The target is a septum formation family protein from Humibacillus xanthopallidus.

Target sequence: MLYITVVDCSATHDAEVTLRALLTGTRKWPGDDAVDAAAEARCNAAFASYVGVPFEQSRLETDFYTTDRTGWSAGDRRLICLVYDPDNTSLTRSLRGSHL

Starting antibody Fv, numbered sequentially along each chain: VH: QVQLVESGGGLVKPGGSLRLSCVSSGFVSIRATLSWVRQAPGGGLEWVANIIPKNDKTYYVDSVKGRFTSSRDNTKNSLFLQLNSLRAEDTGIYYCTRSHSKHENWGQGTLVTVSS VL: DVVLTQSPLSLPVILGQPASISCRSSQSLLDSDGDTNLNWFQQRPGQSPRRLIYKLSNRDSGVPERFSGSGSGTDFTLEISRVEAEDVGIYYCMQDLEGLYTFGQGTKVEIK

Predicted complex (target, then binder):
């Protein structure tokens, strides 16, 4: 499990949160593939809004944290979307609006 | 840039063991494929092991099955390769590599020499 | 097991001229999403391998436009439209369709 330390984007950082959201669905675990697909759709939309270009046109990457089967059964629906620059692991400015 | 740094190579006699490590700088997705690739002196590239993230399955080239074991520790951005029962043909530069979505990164490699 | 066979294995080139490397796969590399899982790598002398092309024809970030990939089915080609001195090295095709990935044998590109 990766931990994310939240800091101001003017401080040195290696990733930024683009979205905090809740996934929707029934109590039945939708499966890893379905959860990943839902997260990807939400995070790609958030990426475009945050960065200023669609994911496919950017050199930046996105990733996400989401719940698993155990968490889903316990009511956890959290989604955290991220953006990072694989070419610059010591960011000191925000990637918001960067159009990279 | 993301940097992958391998360590743990060295000179070892046939039948010996080594443990290779690879540490990543920066953010590394838990969805990245992590791999070891080797290159014999004067030779081509050979995939040794793939850790495929979706099912956390690890694939090995036949020549190392039962002798090599790869693992990852996502909390330390680390990838490992345990090399047991080493043979002369295992000699080469061992690279770690990371692939996710549109990006692929390679380390500089660590030399493993298996010789009497 | 997927076997990739490159041709030629040694390719002397003239600066400013085009160059072409072929790769043949023992089986189709087309996946269920419609992507062709054939990639091209460059290894300059003394350096780690670098991906140039992924999924048949997409250039990786920072790869010059003079590199292009094409092909279909089991036959693939990497083209360099105008060879530059920095292009010397060994080029590998690589498949990442499923399971363990594999490389071709490599093609050594040298300036005449």
């Amino acid at each position: 499990m990766l931990y994310i330390t939240v800091v101001d984007c003017s401080a040195t950082h290696d990733a930024e949160v683009t979205l905090r959201a809740l996934l929707t669905g029934t109590r039945k675990w939708p499966g890893d593939d379905a959860v990943d697909a839902a997260a990807e759709a939400r995070c790609n939309a958030a990426f475009a809004s945050y960065v200023g270009v669609p994911f496919e046109q950017s050199r930046l990457e996105t990733d996400f944290y989401t719940t698993d089967r155990t968490g889903w059964s316990a009511g956890d629906r959290r989604l955290i979307c991220l953006v990072y620059d694989p070419d610059n692991t010591s960011l000191t400015r925000s990637l918001r609006g960067s159009h990279l | 840039q993301v940097q992958l740094v391998e360590s743990g190579g060295g000179l070892v006699k046939p039948g010996g063991s080594l443990r290779l490590s690879c540490v990543s700088s920066g953010f590394v997705s838990i969805r990245a494929t992590l791999s070891w690739v080797r290159q014999a002196p004067g030779g081509g590239l050979e995939w040794v092991a793939n850790i495929i993230p979706k099912n956390d399955k690890t694939y090995y080239v036949d020549s190392v099955k039962g002798r090599f074991t790869s693992s990852r520790d996502n909390t330390k951005n680390s990838l490992f390769l345990q090399l047991n029962s080493l043979r002369a043909e295992d000699t080469g530069i061992y690279y770690c590599t990371r692939s996710h979505s549109k990006h692929e990164n390679w380390g500089q490699g660590t030399l493993v020499t298996v010789s009497s | 097991d997927v076997v990739l066979t490159q041709s030629p294995l040694s390719l002397p080139v003239i600066l400013g001229q085009p160059a072409s490397i072929s790769c043949r796969s023992s089986q189709s590399l087309l996946d269920s999403d419609g992507d062709t899982n054939l990639n091209w790598f460059q290894q300059r002398p003394g350096q780690s391998p670098r991906r140039l092309i992924y999924k048949l024809s997409n250039r990786d970030s920072g790869v010059p436009e003079r590199f292009s990939g094409s092909g279909s089915g089991t036959d693939f080609t990497l083209e360099i439209s105008r060879v530059e001195a920095e292009d010397v090295g060994i080029y590998y095709c690589m498949q990442d369709l499923e399971g363990l990935y594999t490389f071709g044998q490599g093609t050594k590109v040298e300036i005449k």

All structures and binding outcomes here were computed, and none was measured.

## Mutant 1

Heavy-chain F27L+K102R was predicted to weaken binding and gave no reliable model of the complex. F27, in CDR-H1, had lain against target D14, A15, D63, L82 and Y84. K102, in CDR-H3, had hydrogen-bonded to the backbone of target F55, S58 and L60. Leucine offers less surface and arginine a bulkier tip, so either could have spoiled the fit. The starting design was kept.

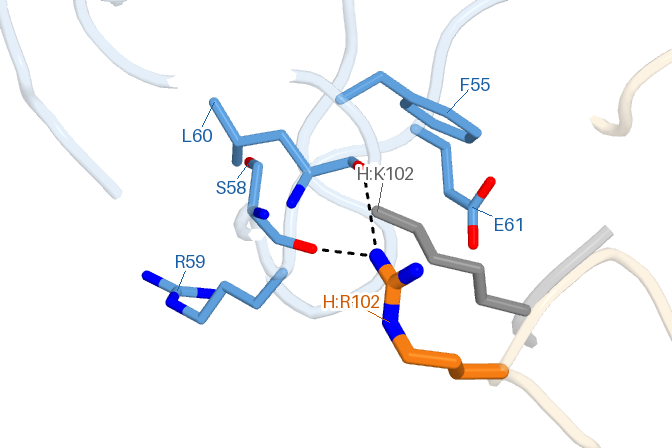
Heavy-chain K102R beside target F55, S58, L60 and E61, with the old side chain gray, the new one orange and target residues blue. Each close-up shows one of several predicted models, with close polar atoms joined by dashes; the text goes by what most predictions agree on, which may be fewer bonds.

## Mutant 2

Heavy-chain F27Y+S101T was predicted to be tolerated, leaving affinity about unchanged. Tyrosine preserved the ring's packing and added a hydrogen bond to target D63, while threonine, like serine, bonded to target E61. The extra bond brought no evident gain, and neither swap was kept.

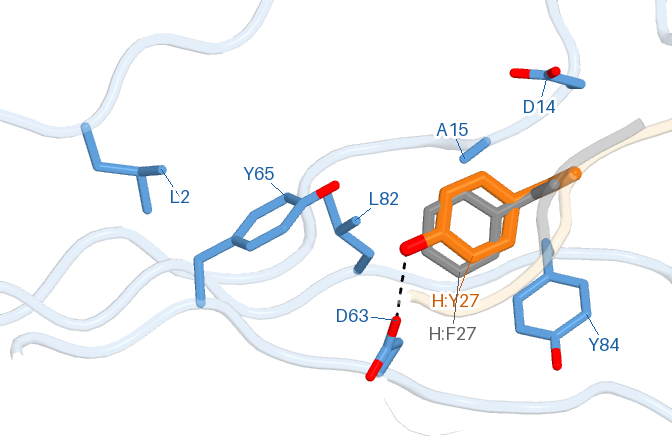
Heavy-chain F27Y beside target D14, A15, D63, L82 and Y84.

## Mutant 3

With heavy-chain F27M+S29T+I30N+S101A, predicted affinity decreased. The mutant lost the aromatic ring at 27 and the hydroxyl that had reached target E61 from 101, and it altered S29, a hydrogen-bond partner of target D63. No dependable pose emerged to show which mattered, and the starting design stood.

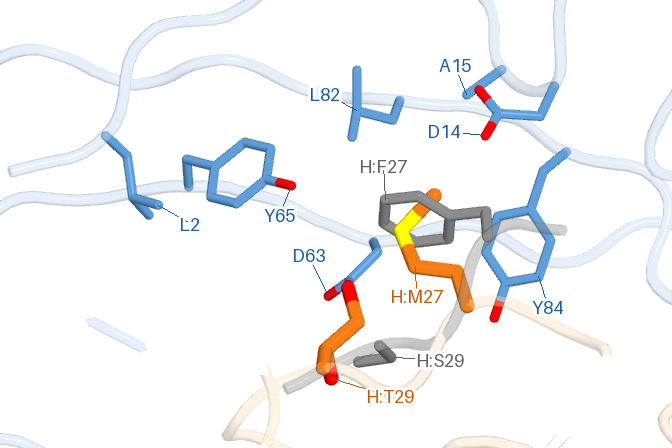
Heavy-chain F27M+S29T near target D14, D63, Y65 and Y84.

## Mutant 4

Heavy-chain R31H, in CDR-H1, was predicted to strengthen binding. Arginine had formed salt bridges with target D36 and D63 and bonded to the backbone of target F64. Histidine gave these up but hydrogen-bonded to D63 and still rested against F64, while heavy-chain H100 gained packing on target Y84. A compact ring apparently suited this site better than a long, charged side chain. This became the best design so far.

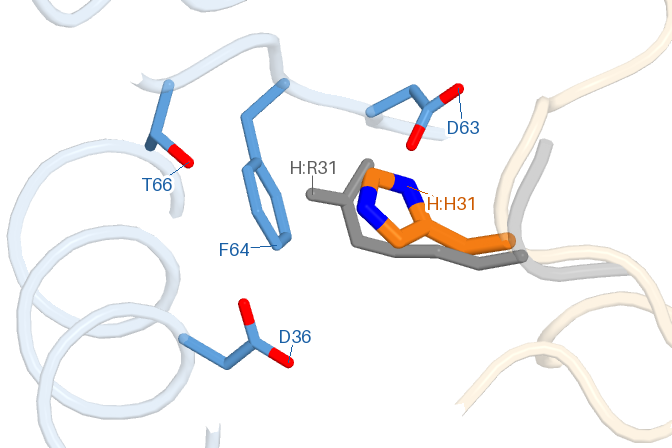
Heavy-chain R31H beside target D36, D63 and F64.

## Mutant 5

Heavy-chain G26T+H103T was expected to enhance affinity and was carried forward. Glycine had only grazed the target, whereas T26 hydrogen-bonded to target D14 and leaned on T89. T103 reproduced histidine's bonds to target E61 and its packing on E61 and P86. The new contacts at 26 may have outweighed the loss of heavy-chain I30's packing on target Y65 and heavy-chain K54's salt bridge to target D33, although neither swap was tested alone.

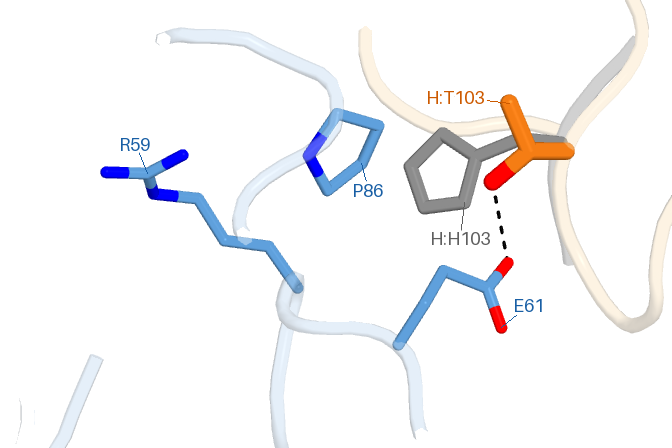
Heavy-chain H103T beside target R59, E61 and P86.

## Mutant 6

Predicted affinity increased with heavy-chain V28E plus light-chain D33N, and both were retained. Neither position held a steady contact before or after. Nearby, heavy-chain T26 gained a bond to the backbone of target P86 and left T89, heavy-chain V2 lost its bond to P86, and heavy-chain F27 gained packing on target D63. The benefit may have come indirectly, from a resettling of CDR-H1.

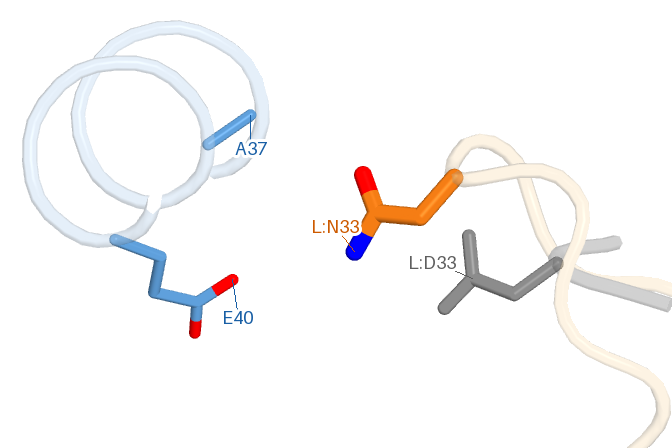
Light-chain D33N near target A37 and E40.

## Mutant 7

Heavy-chain S29H+K54H+H100Y plus light-chain S32N was predicted to weaken binding greatly. On the heavy chain, S29 had bonded to target D63, K54 had paired with target D36, and H100 had packed against target D63 and Y84 while bonding to Y84. Larger side chains at 29 and 100 may have crowded this patch, but the complex could not be modelled reliably. The swaps were discarded.

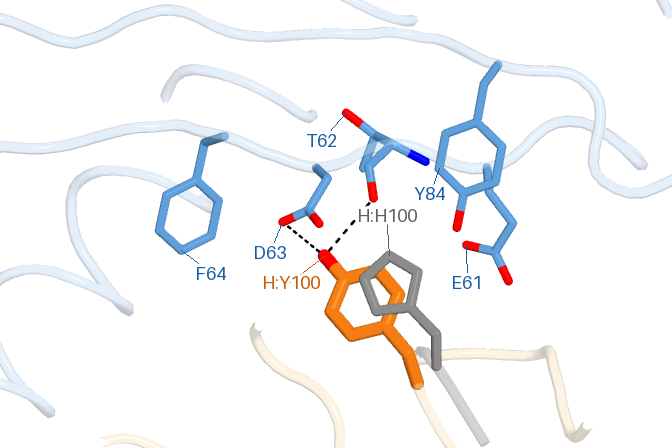
Heavy-chain H100Y beside target E61, D63, F64 and Y84.

## Mutant 8

For heavy-chain H100R+T103H, predicted affinity fell sharply, and the pair was dropped. R100 reached target E40 and the backbone of T62 but abandoned D63 and Y84. H103 bonded to target E61 and the backbone of R59, yet heavy-chain S101 and the backbone at 102 and 103 lost their bonds to E61. Because earlier designs had accommodated H103, arginine was the likelier cause.

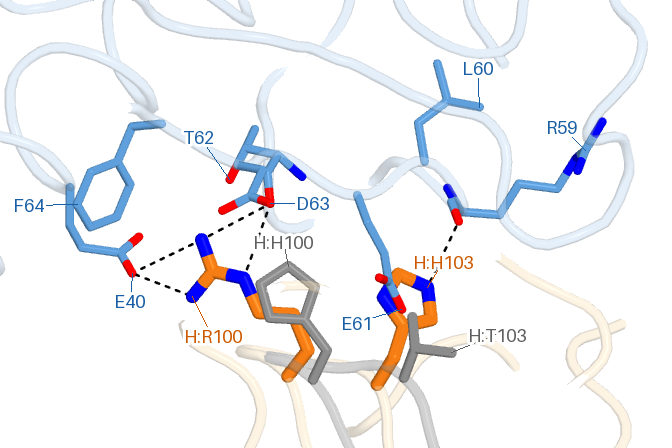
Heavy-chain H100R+T103H beside target E40, R59, E61, T62 and D63.

## Mutant 9

Heavy-chain T26G+H100R+T103H+E104I was predicted to be highly damaging. Glycine forfeited the bond to target P86, H103 still engaged target E61, and position 104 made no steady contact. R100 now formed a salt bridge with target D63, but both it and heavy-chain R98 lost hold of target Y84. Charge pairing seemed a poor substitute for those contacts, and mutant 6 remained the best design so far.

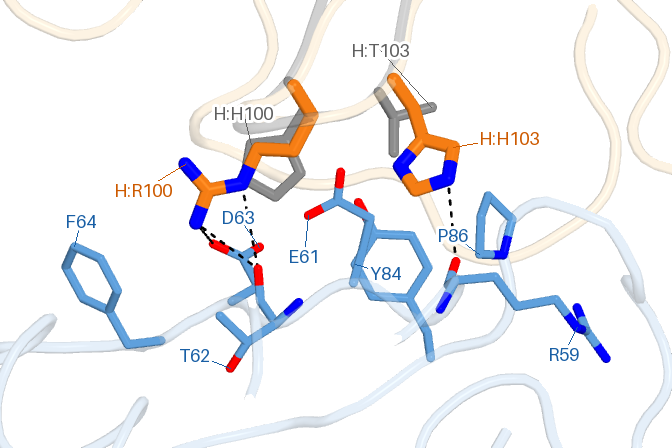
Heavy-chain T103H+H100R beside target R59, E61, D63, Y84 and P86.

## Mutant 10

Heavy-chain I30V+R98Y was expected to reduce affinity and was set aside. Valine, like isoleucine, merely brushed target D63. At the base of CDR-H3, tyrosine failed to reproduce arginine's hydrogen bond to target Y84, and heavy-chain F27 slipped off target D14. The missing bond was a plausible explanation.

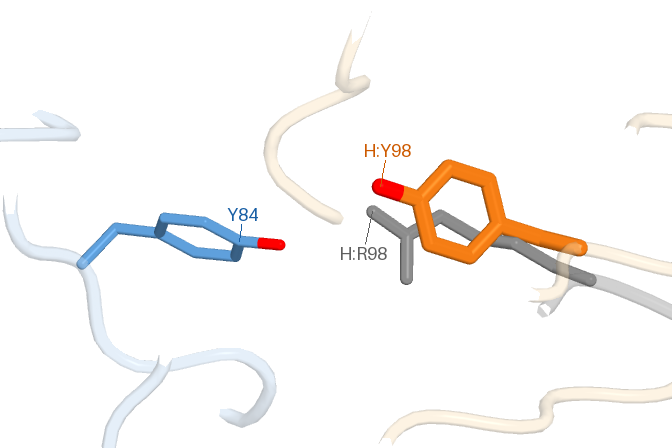
Heavy-chain R98Y beside target Y84.

## Mutant 11

Heavy-chain I30E left predicted affinity essentially unchanged. A glancing contact with target D63 gave way to an equally faint one with Y65, suggesting that this position bore little load. The swap was not adopted here.

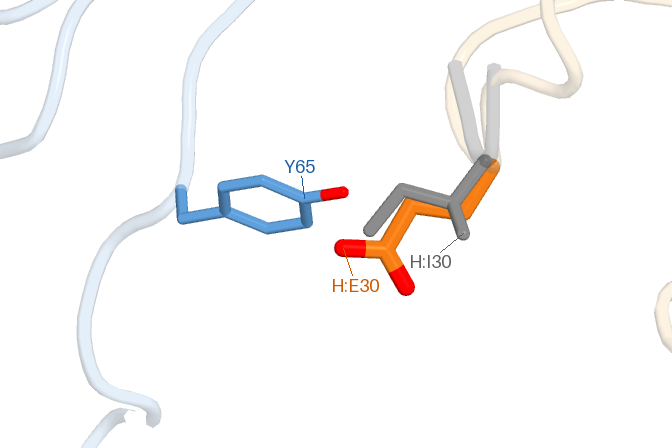
Heavy-chain I30E beside target Y65.

## Mutant 12

Heavy-chain F27G+I30Y+R98P+H100L was expected to reduce affinity severely. It removed the ring at 27 and the hydrogen-bonding groups at 98 and 100, all of which had engaged target Y84. Proline may also have distorted CDR-H3. With no trustworthy pose, these effects could not be separated, and the mutant was dropped.

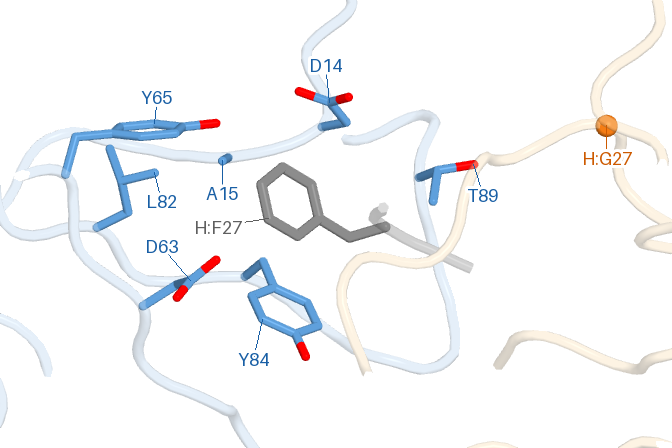
Heavy-chain F27G, laid onto the earlier design's pose, near target D14, A15, D63 and Y84.

## Mutant 13

Heavy-chain I30E+I52Y+N105L plus light-chain D96S was predicted to be advantageous and became the best design so far. None of the new residues touched the target steadily, so the contacts did not explain the gain. Since I30E alone had been neutral, the other swaps probably contributed, perhaps by influencing loop shape.

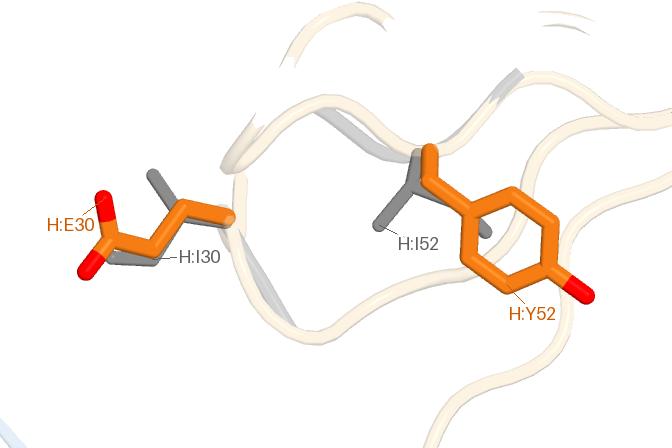
Heavy-chain I30E+I52Y, with no target residue close enough to be drawn.

## Mutant 14

Heavy-chain H31W+R98I+H100N+T103K brought a large decrease in predicted affinity and was not kept. The original residues had hydrogen-bonded to target D63 (H31), Y84 (R98 and H100) and E61 (T103). Tryptophan added bulk, isoleucine lacked a side-chain donor, asparagine lacked a ring and lysine added length. Any of these might have interfered, and no convincing pose was found.

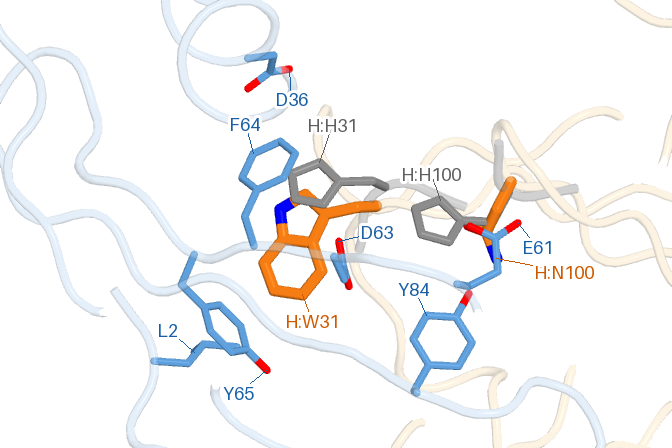
Heavy-chain H31W+H100N, laid onto the earlier design's pose, near target D36, D63, F64 and Y84.

## Mutant 15

Heavy-chain T33I+P53V plus light-chain N37Y+Y101F was predicted to strengthen binding, and all were retained. These CDR positions made no steady target contact in either form. Heavy-chain H100, however, gained packing on target E61 and a hydrogen bond to D63, suggesting that changes behind the interface had seated CDR-H3 more closely.

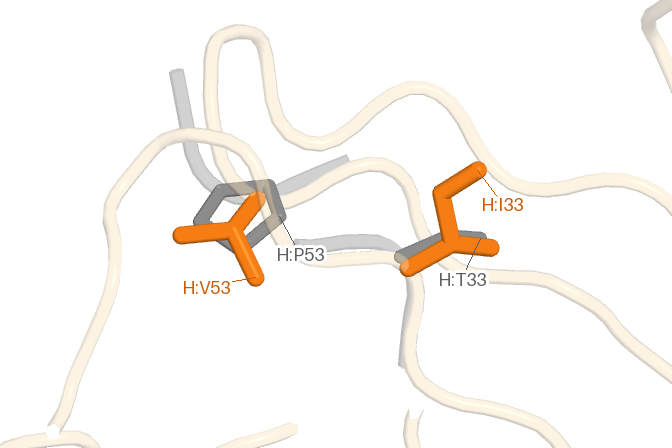
Heavy-chain T33I+P53V, with no target residue close enough to be drawn.

## What the predictions favored

Mutant 15 was the best design overall, with a confidently modelled interface and far higher predicted affinity than the start. It carried heavy-chain G26T+V28E+I30E+R31H+T33I+I52Y+P53V+H103T+N105L and light-chain D33N+N37Y+D96S+Y101F.

Final sequence: VH: QVQLVESGGGLVKPGGSLRLSCVSSTFESEHAILSWVRQAPGGGLEWVANIYVKNDKTYYVDSVKGRFTSSRDNTKNSLFLQLNSLRAEDTGIYYCTRSHSKTELWGQGTLVTVSS VL: DVVLTQSPLSLPVILGQPASISCRSSQSLLDSNGDTYLNWFQQRPGQSPRRLIYKLSNRDSGVPERFSGSGSGTDFTLEISRVEAEDVGIYYCMQSLEGLFTFGQGTKVEIK

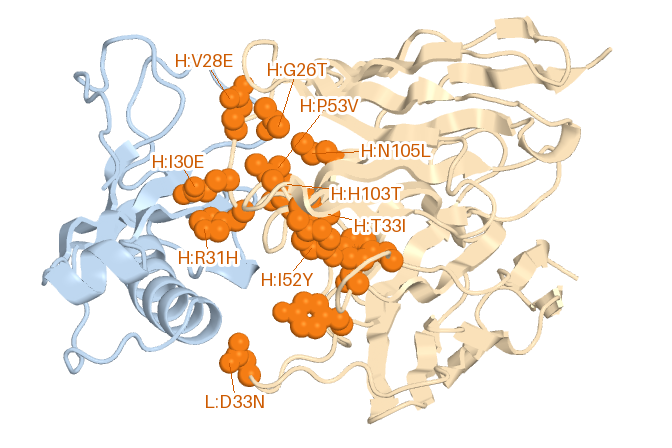
The final complex, with the target pale blue, the binder pale orange and side chains that differ from the start as orange spheres.

The predictions favored a binder whose CDR-H1 and CDR-H3 gripped the target strands carrying E61, D63 and Y84. On the heavy chain, this meant an aromatic ring at 27, either phenylalanine or tyrosine, and compact hydrogen-bonding residues, S29 and H31, facing target D63. R98 and H100 held target Y84. Small hydroxyl side chains at 101 and 103 served target E61, K102 reached the backbone of target F55, S58 and L60, and T26 bonded to target P86. Heavy-chain K54 and light-chain Y54 added contacts with target D36 and E56, respectively.

The predictions disfavored mutants that lost the ring at heavy-chain 27 or replaced heavy-chain R98 or H100, although those swaps always came with others. Despite the acidic surface, arginine at heavy-chain 31 or 100 fared worse than histidine. Close packing and well-placed hydrogen bonds appeared to matter more than extra salt bridges, and further predicted gains came from changing residues behind the interface while leaving this core intact.